Client: How does a nanobody grip a surface of strands and loops that mixes nonpolar side chains with backbone groups needing hydrogen-bond partners? My target is a 2OG-Fe(II) oxygenase from Sphingomonadales.

Target: MAVPQLTPHVPTPDDKDNPDRARLRRIGRQVRERLAANPAVYKVQVEKAELYALGGFLTPDECQRLIALTDAVARPSSAFDADYSSGYRTSYSGDPDPTDPFVRRIQRRIDDLLGIDPSFGETIQGQRYLPGQQFQAHTDWFPANTPYWPQEKNRGGQRSYTTMVFLNAVEQGGETDFPRLGITFTPMPGVLLIWNNADEQGRPNPWTIHAGTPVIKGVKHIVTKWYRARRWH

Starting nanobody: EVQLVESGGGLVQPGRSLTLSCAASGFPLSTSDMGWYRQAPGKQRELVAAIKDGKLHYADSVKGRFTISRDNAKNSIYLQMNSLRPEDTALYYCARILILLPGIPFKVWGQGTQVTVSS

Predicted structure:
């Protein structure tokens, strides 16, 4: 049964137990100014969220190397990432070795683009989607009422920025869809997406709800890198 | 801000006609690629009709029955739907189709308007 591409009901992320509003505002201001000064970065013309795209961020060779690193360690996405068994996220995860010099160069390139202290960044995660696989609509904000939030709160707090790079073209499907913004991106190798998970007040921004649409034909590879409100360890 | 607002949906009997409208603002409609898409329950969103580089394109399932058009004076595009069938039941979306250099493809959608074809 095909999963419908309707705008499902997604709980609004809450601001409960978030001590970092001021930090999230400062990070947002700094990144906004830095990206606005970069002529290669396209800011999507929406008022409700800060969403950016950059073409050619990775070369074709860099994309292929990340695909290989992801495929070498790919396994079904963990329960921590969502309810895999429920069809919420049906991808495979494969995290490139963060000590690999090539991986370090890519991570530093993202850090420098955003101007965020590298110690606030999670390490790069790789994802692979086969035909029929998807990631249902969600935000990257951690829900405060979960058993894992106390640990994540101490491990750096809420996610300030999400970056995601498409590593390959997908023949059909596998888009990144922002249903509340009415924006959909088609996978293209080396294209980087960036968004602020917080609003101007440092609160969770529900307008950043997004999904990976089902892959219909082909295979989708991406890498993601999240940044926290504080040092990530 | 780019905005697309669809209207004209409703409940209609098989064999009848409807005209959907999409009011556009925040961008130059006359030089933009535009499309109508639909999403039926349990299905993926699919292209119905498009105006791209001045050329009209139609899905096979609607060819000969649906007509897309543009009225630049009203900043609107339209979908004339004739000979409606129950399988045309869907939420219909207006979309702006973009390709930015260096080749960043994306679409901007409206909120959609429901079309229901039933007795």
């Amino acid at each position: 049964m095909a999963v419908p591409q309707l705008t499902p009901h997604v709980p609004t992320p809450d601001d409960k137990d978030n001590p970092d509003r001021a930090r999230l505002r400062r990070i947002g201001r700094q990144v906004r100014e830095r990206l606005a000064a970069n002529p290669a970065v396209y800011k999507v013309q929406v008022e409700k969220a800060e969403l950016y795209a950059l073409g050619g961020f990775l070369t074709p060779d860099e994309c292929q190397r990340l695909i290989a690193l992801t495929d070498a360690v790919a396994r079904p996405s963990s329960a921590f990432d969502a309810d895999y068994s429920s069809g919420y996220r049906t991808s495979y995860s494969g995290d490139p070795d963060p000590t690999d010099p090539f991986v370090r160069r890519i991570q530093r390139r993202i850090d420098d683009l955003l101007g965020i202290d590298p110690s606030f960044g999670e390490t790069i995660q790789g994802q692979r989607y086969l035909p029929g696989q998807q990631f249902q609509a969600h935000t990257d904000w951690f829900p405060a009422n979960t058993p894992y939030w106390p640990q994540e709160k101490n491990r750096g707090g809420q996610r300030s920025y999400t970056t995601m790079v498409f590593l390959n073209a997908v023949e059909q499907g596998g888009e990144t869809d922002f249903p509340r913004l009415g924006i959909t991106f088609t996978p293209m190798p080396g294209v980087l997406l960036i968004w602020n998970n917080a609003d101007e007040q440092g609160r969770p921004n529900p307008w950043t709800i997004h999904a990976g649409t089902p892959v219909i034909k082909g295979v989708k590879h991406i890498v993601t890198k999240w940044y926290r409100a504080r040092r990530w360890h | 801000e780019v905005q697309l607002v669809e209207s004209g949906g409703g409940l209609v009997q098989p064999g009848r006609s409807l005209t959907l409208s999409c009011a556009a603002s925040g961008f130059p409609l006359s030089t933009s690629d535009m499309g109508w898409y639909r999403q039926a329950p349990g299905k993926q969103r699919e292209l119905v009709a498009a105006i791209k580089d001045g050329k009209l394109h139609y899905a096979d399932s609607v060819k000969g029955r649906f007509t897309i058009s543009r009225d630049n004076a009203k900043n609107s595009i339209y979908l004339q739907m004739n000979s409606l069938r129950p399988e045309d039941t869907a939420l219909y979306y207006c979309a702006r189709i973009l390709i930015l250099l260096p080749g960043i493809p994306f679409k901007v959608w409206g909120q959609g308007t429901q079309v229901t074809v039933s007795s």

Consultant: Here the CDR3 loop supplies most of the nonpolar contact, while binder Pro105, Lys107 and framework Trp109 make backbone hydrogen bonds to target Thr186, Thr184 and Gly182. Numbering runs sequentially along each chain, not by an antibody scheme. All structures and binding effects are computed, so they are plausible estimates rather than measurements. Each step is compared with the parent, the best design so far.

Client: What does Phe106Trp+Lys107Tyr do in the binder?

Consultant: Phe106 rests against target Tyr42, Ile183 and Phe185, and Lys107 pairs with the backbone of target Thr184. The calculation strongly disfavors this step. No reliable binding pose emerges, so contacts cannot explain the result or single out either swap.

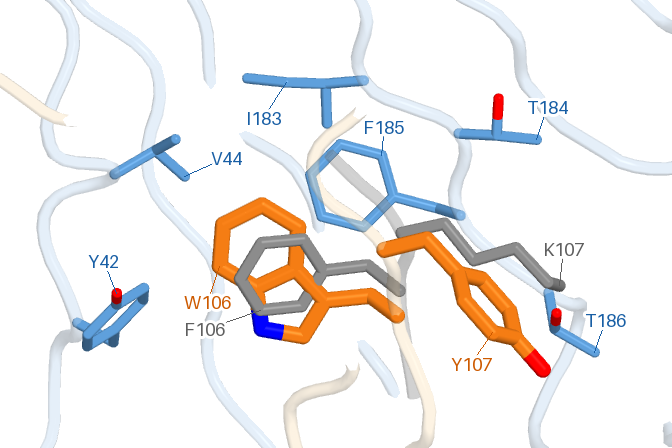
Phe106Trp+Lys107Tyr near target Tyr42, Ile183, Thr184 and Phe185, with old side chains gray, new ones orange and target residues blue. Here and below, any dashes link polar atoms that lie close in one sampled model; the text counts only contacts that most of the models share.

Client: What about Leu100Ala?

Consultant: Leu100 touches target Tyr42. Predicted affinity increases greatly, and this becomes the parent. Alanine still reaches Tyr42, suggesting that a methyl group fits where leucine crowds the ring.

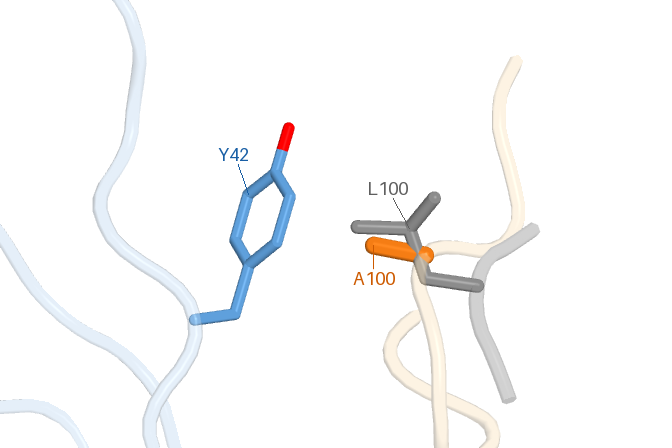
Leu100Ala beside target Tyr42.

Client: And Ala100Leu+Leu101Pro?

Consultant: Ala100 lies against target Tyr42, which Leu101 only grazes. The pair is predicted to bind worse. Both new residues contact Tyr42, but binder Phe106 loses that ring and binder Val108 loses target Ile183. The loop may shift, though this step cannot separate the swaps.

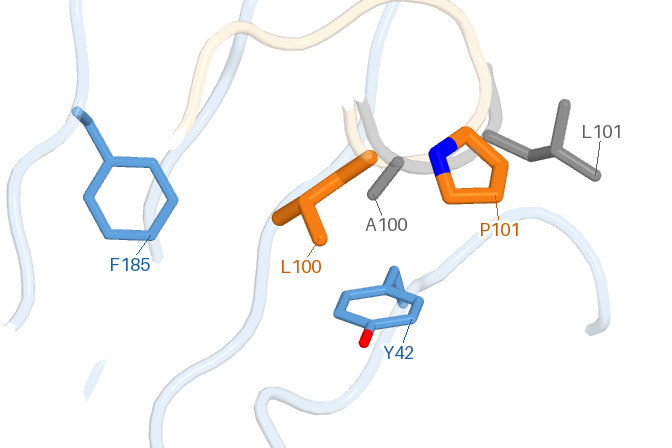
Ala100Leu+Leu101Pro near target Tyr42 and Phe185.

Client: How does Ile104Tyr fare?

Consultant: Ile104 nestles among target Ala53, Leu54, Gly55 and Phe185. The swap is predicted to impair binding severely. There is no dependable pose to inspect, but a large ring with a polar hydroxyl may not fit this nonpolar patch.

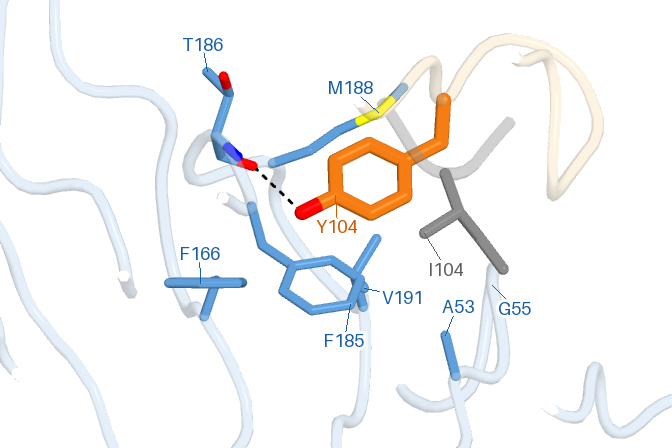
Ile104Tyr near target Ala53, Gly55, Phe185 and Val191.

Client: What about Leu98Ile+Pro102Arg?

Consultant: Leu98 has no persistent target contact, and Pro102 touches target Gly55. This step is favored by the calculation, so both swaps join the parent. Ile98 likewise lacks a steady partner, Arg102 keeps Gly55, and binder Phe106 loses target Ile183. Those contacts don't explain the gain, and neither swap can claim it alone.

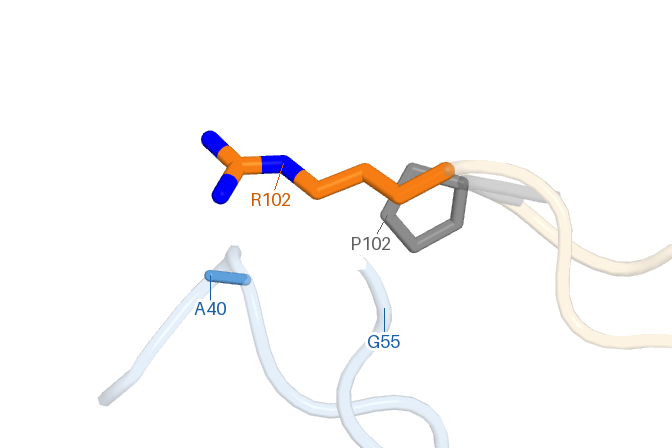
Pro102Arg near target Ala40 and Gly55.

Client: And Ala100Leu by itself?

Consultant: Ala100 sits against target Tyr42. Predicted affinity decreases sharply. Leucine touches the same ring, so the likely issue is how much bulk fits there.

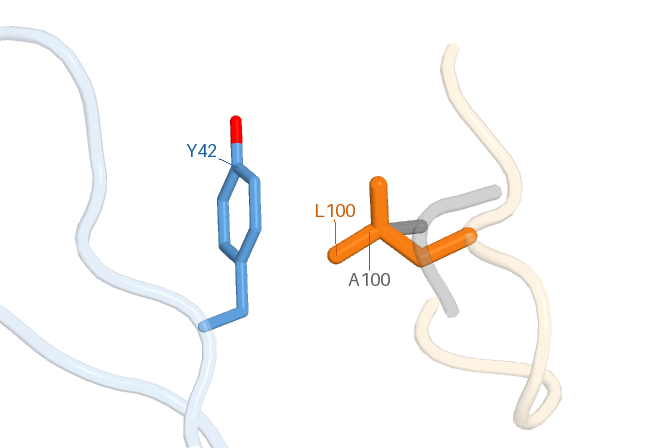
Ala100Leu beside target Tyr42.

Client: What happens with Leu101Trp?

Consultant: In this parent, Leu101 leans on target Tyr42. Predicted affinity is essentially unchanged, and the parent stays. Tryptophan only brushes target Pro39 and Ala40, while binder Arg102 gains contact with Ala40, perhaps offsetting the loss of Tyr42.

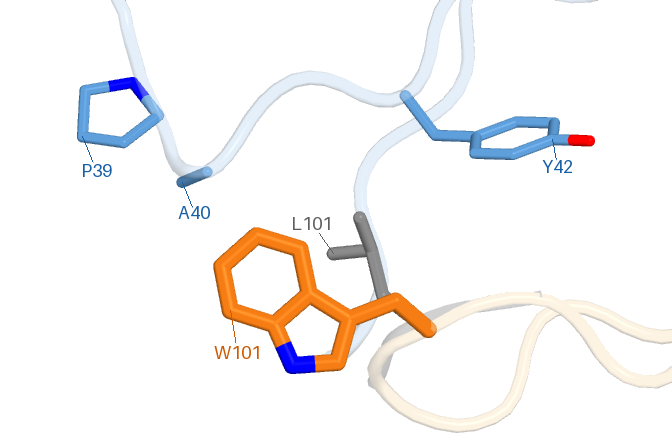
Leu101Trp near target Pro39, Ala40 and Tyr42.

Client: And Val108Asn?

Consultant: Val108 rests on target Ile183. The variant is predicted to bind worse. Asparagine merely skims target Gly182 and Ile183, although binder Phe106 regains Ile183. A polar amide is probably a poorer partner for that hydrocarbon side chain.

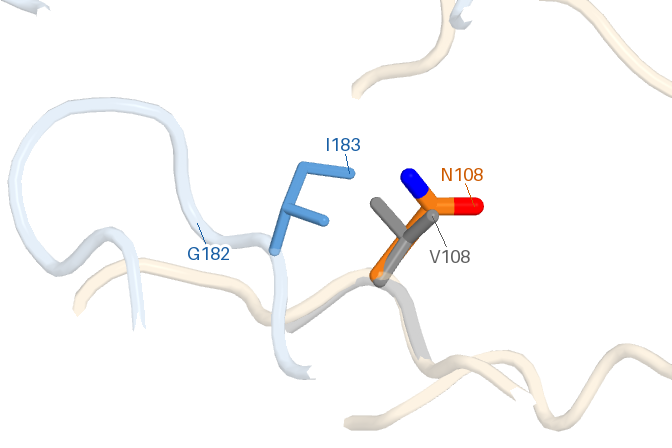
Val108Asn near target Gly182 and Ile183.

Client: What does Ile104Leu do?

Consultant: Ile104 contacts target Ala53, Leu54, Gly55 and Phe185. The swap is strongly disfavored by the calculation. Leucine touches only target Ala53 and Val191, and binder Pro105 loses its packing against target Thr186. Since the two side chains are isomers, the position of the branch seems to matter.

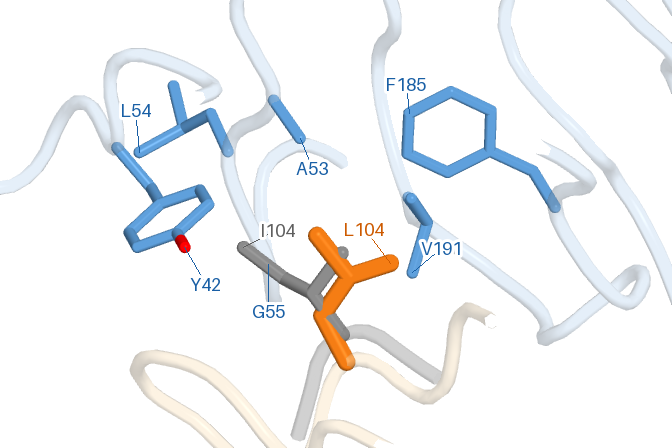
Ile104Leu among target Ala53, Leu54, Gly55, Phe185 and Val191.

Client: How about Ala100Met?

Consultant: Ala100 meets target Tyr42. Methionine is predicted to bind far worse. It keeps that contact, but binder Ile104 loses target Ala53 and Leu54, and framework Gln44 loses target Pro214. Even flexible bulk here may push other parts of the binder out of place.

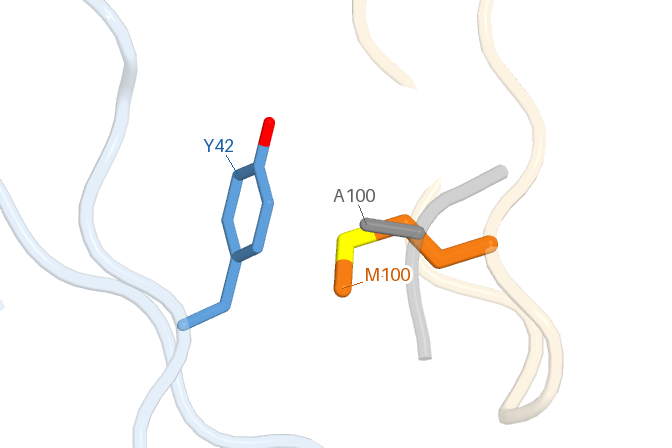
Ala100Met beside target Tyr42.

Client: And Leu101Pro by itself?

Consultant: Leu101 lies against target Tyr42. The swap is predicted to improve binding and enters the parent. Proline keeps Tyr42, while binder Arg102 gains target Ala40 and binder Phe106 regains target Ile183. Its ring may hold the loop in a suitable bend. This suggests that Leu100 was the liability in the earlier pairing.

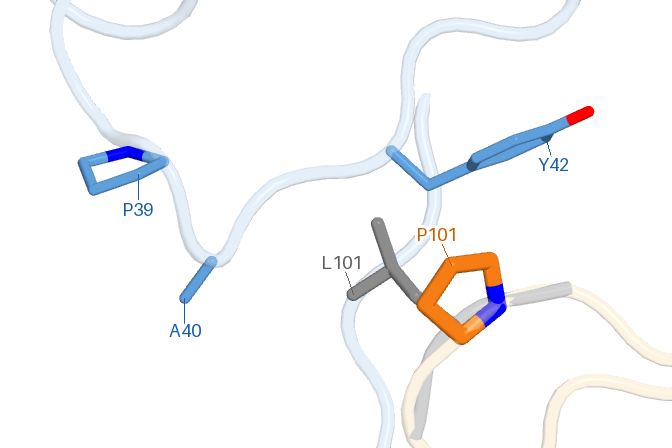
Leu101Pro near target Pro39, Ala40 and Tyr42.

Client: What about Ile104Trp+Pro105Glu?

Consultant: Ile104 now touches target Val191 as well as its earlier partners. Pro105 contacts target Thr186 and Met188. Predicted affinity decreases steeply. Trp104 meets target Tyr42, Ala53 and Val191, while binder Ala100 and Pro101 lose Tyr42. Glu105 keeps the backbone bond to Thr186 but loses Met188. Added bulk, added charge or the loss of proline's rigidity could each contribute.

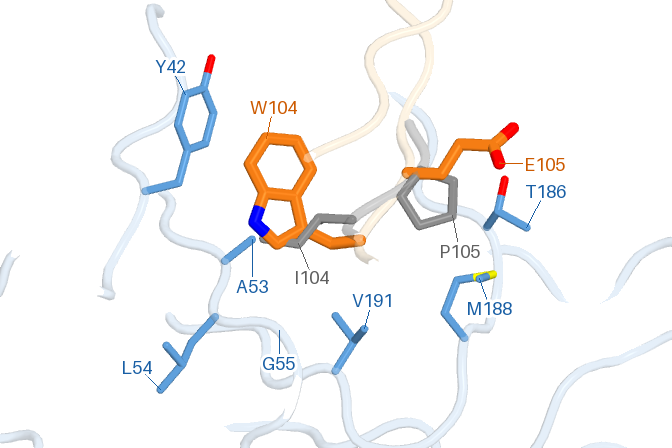
Ile104Trp+Pro105Glu near target Tyr42, Ala53, Thr186, Met188 and Val191.

Client: And Arg102Val+Phe106Trp?

Consultant: Arg102 lies along target Ala40, Leu54 and Gly55, hydrogen bonding to the Gly55 backbone. Phe106 touches target Tyr42, Ile183 and Phe185. The pair is predicted to impair binding greatly. Val102 retains only packing against Gly55. Trp106 adds target Val44, but binder Ile104 loses Phe185. The larger ring may displace its neighbor, though neither swap is isolated.

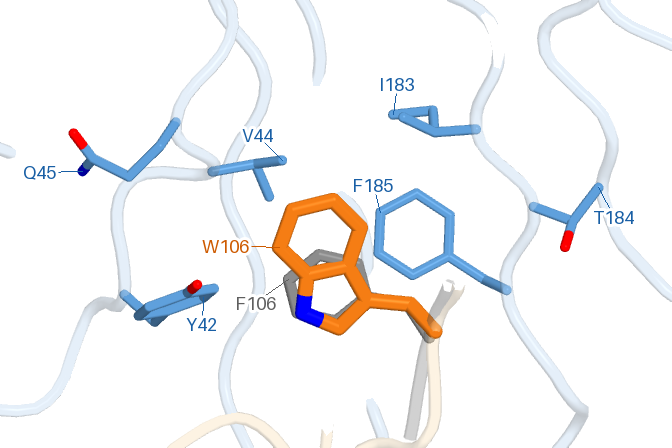
Phe106Trp near target Tyr42, Val44, Ile183 and Phe185.

Client: How does Ala100Leu+Arg102Gly fare?

Consultant: Ala100 touches target Tyr42, and Arg102 spans target Ala40, Leu54 and Gly55. The calculation disfavors this step. Leu100 keeps Tyr42, Gly102 hardly reaches Gly55, and binder Phe106 trades Tyr42 for target Val44. That fits crowding by leucine, with glycine's share unknown.

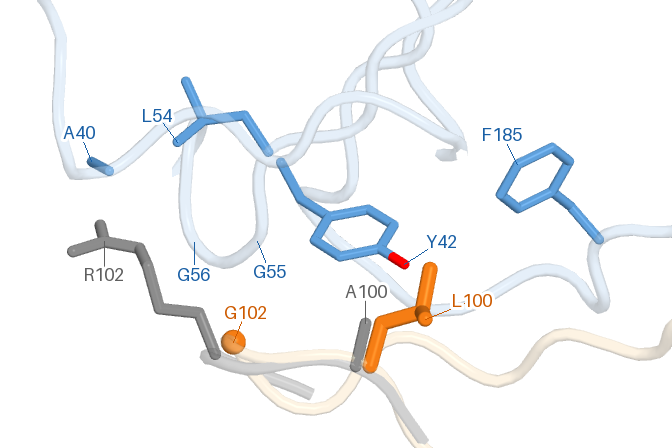
Ala100Leu+Arg102Gly near target Ala40, Tyr42, Leu54 and Gly55.

Client: What about Ile104Met?

Consultant: Ile104 sits among target Ala53, Leu54, Gly55, Phe185 and Val191. The variant is predicted to bind much worse. Methionine exchanges Phe185 for target Tyr42, and binder Phe106 and Val108 both lose target Ile183. An unbranched chain apparently cannot reproduce isoleucine's fit.

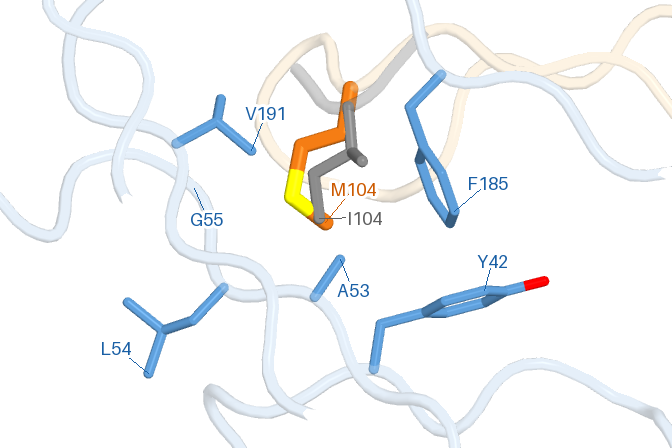
Ile104Met among target Tyr42, Ala53, Leu54, Gly55, Phe185 and Val191.

Client: And Arg102Leu?

Consultant: Arg102 contacts target Ala40, Leu54 and Gly55, with its hydrogen bond to Gly55. Predicted affinity stays about level, and the parent is kept. Leucine touches only Gly55, so arginine's charge and hydrogen bond appear dispensable.

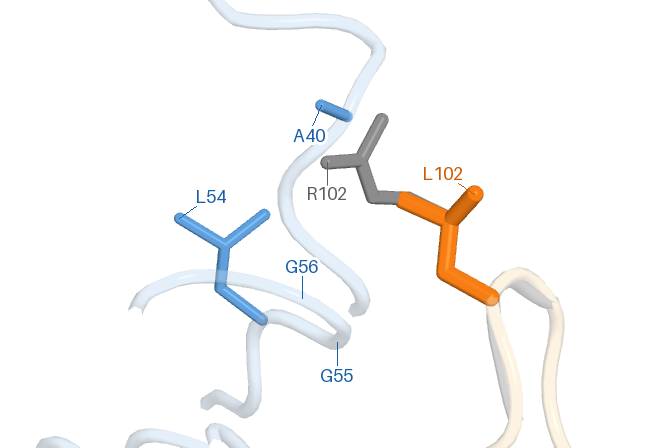
Arg102Leu near target Ala40, Leu54, Gly55 and Gly56.

Client: Which design comes out best overall?

Consultant: The one carrying Leu98Ile+Leu100Ala+Leu101Pro+Pro102Arg. It is predicted to bind far better than the start, with a confidently modelled interface.

Its sequence: EVQLVESGGGLVQPGRSLTLSCAASGFPLSTSDMGWYRQAPGKQRELVAAIKDGKLHYADSVKGRFTISRDNAKNSIYLQMNSLRPEDTALYYCARIIIAPRGIPFKVWGQGTQVTVSS

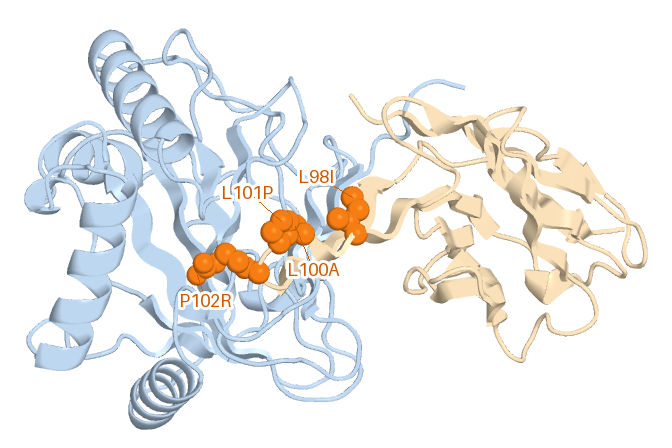
The whole final complex, with the target pale blue, the binder pale orange and side chains that differ from the start as orange spheres.

Client: So what does this target want from a binder?

Consultant: The predictions favor backbone pairing flanked by closely fitted nonpolar side chains. Binder Pro105, Lys107 and Trp109 supply the pairing with target Thr186, Thr184 and Gly182. Binder position 104 prefers isoleucine against target Ala53, Leu54, Gly55, Phe185 and Val191. Phe106 lies between target Tyr42, Ile183 and Phe185, and nonpolar Val108 covers Ile183. Beside target Tyr42, the calculation favors a small alanine at binder position 100 and proline at 101. Position 102 is more tolerant, taking arginine or leucine about equally.

The predictions argue against leucine or methionine at 100, leucine, methionine or tyrosine at 104, and asparagine at 108. Tryptophan at 104 or 106 is also suspect, though each appears only alongside another swap. At this site, shape seems to count for more than added hydrophobic bulk.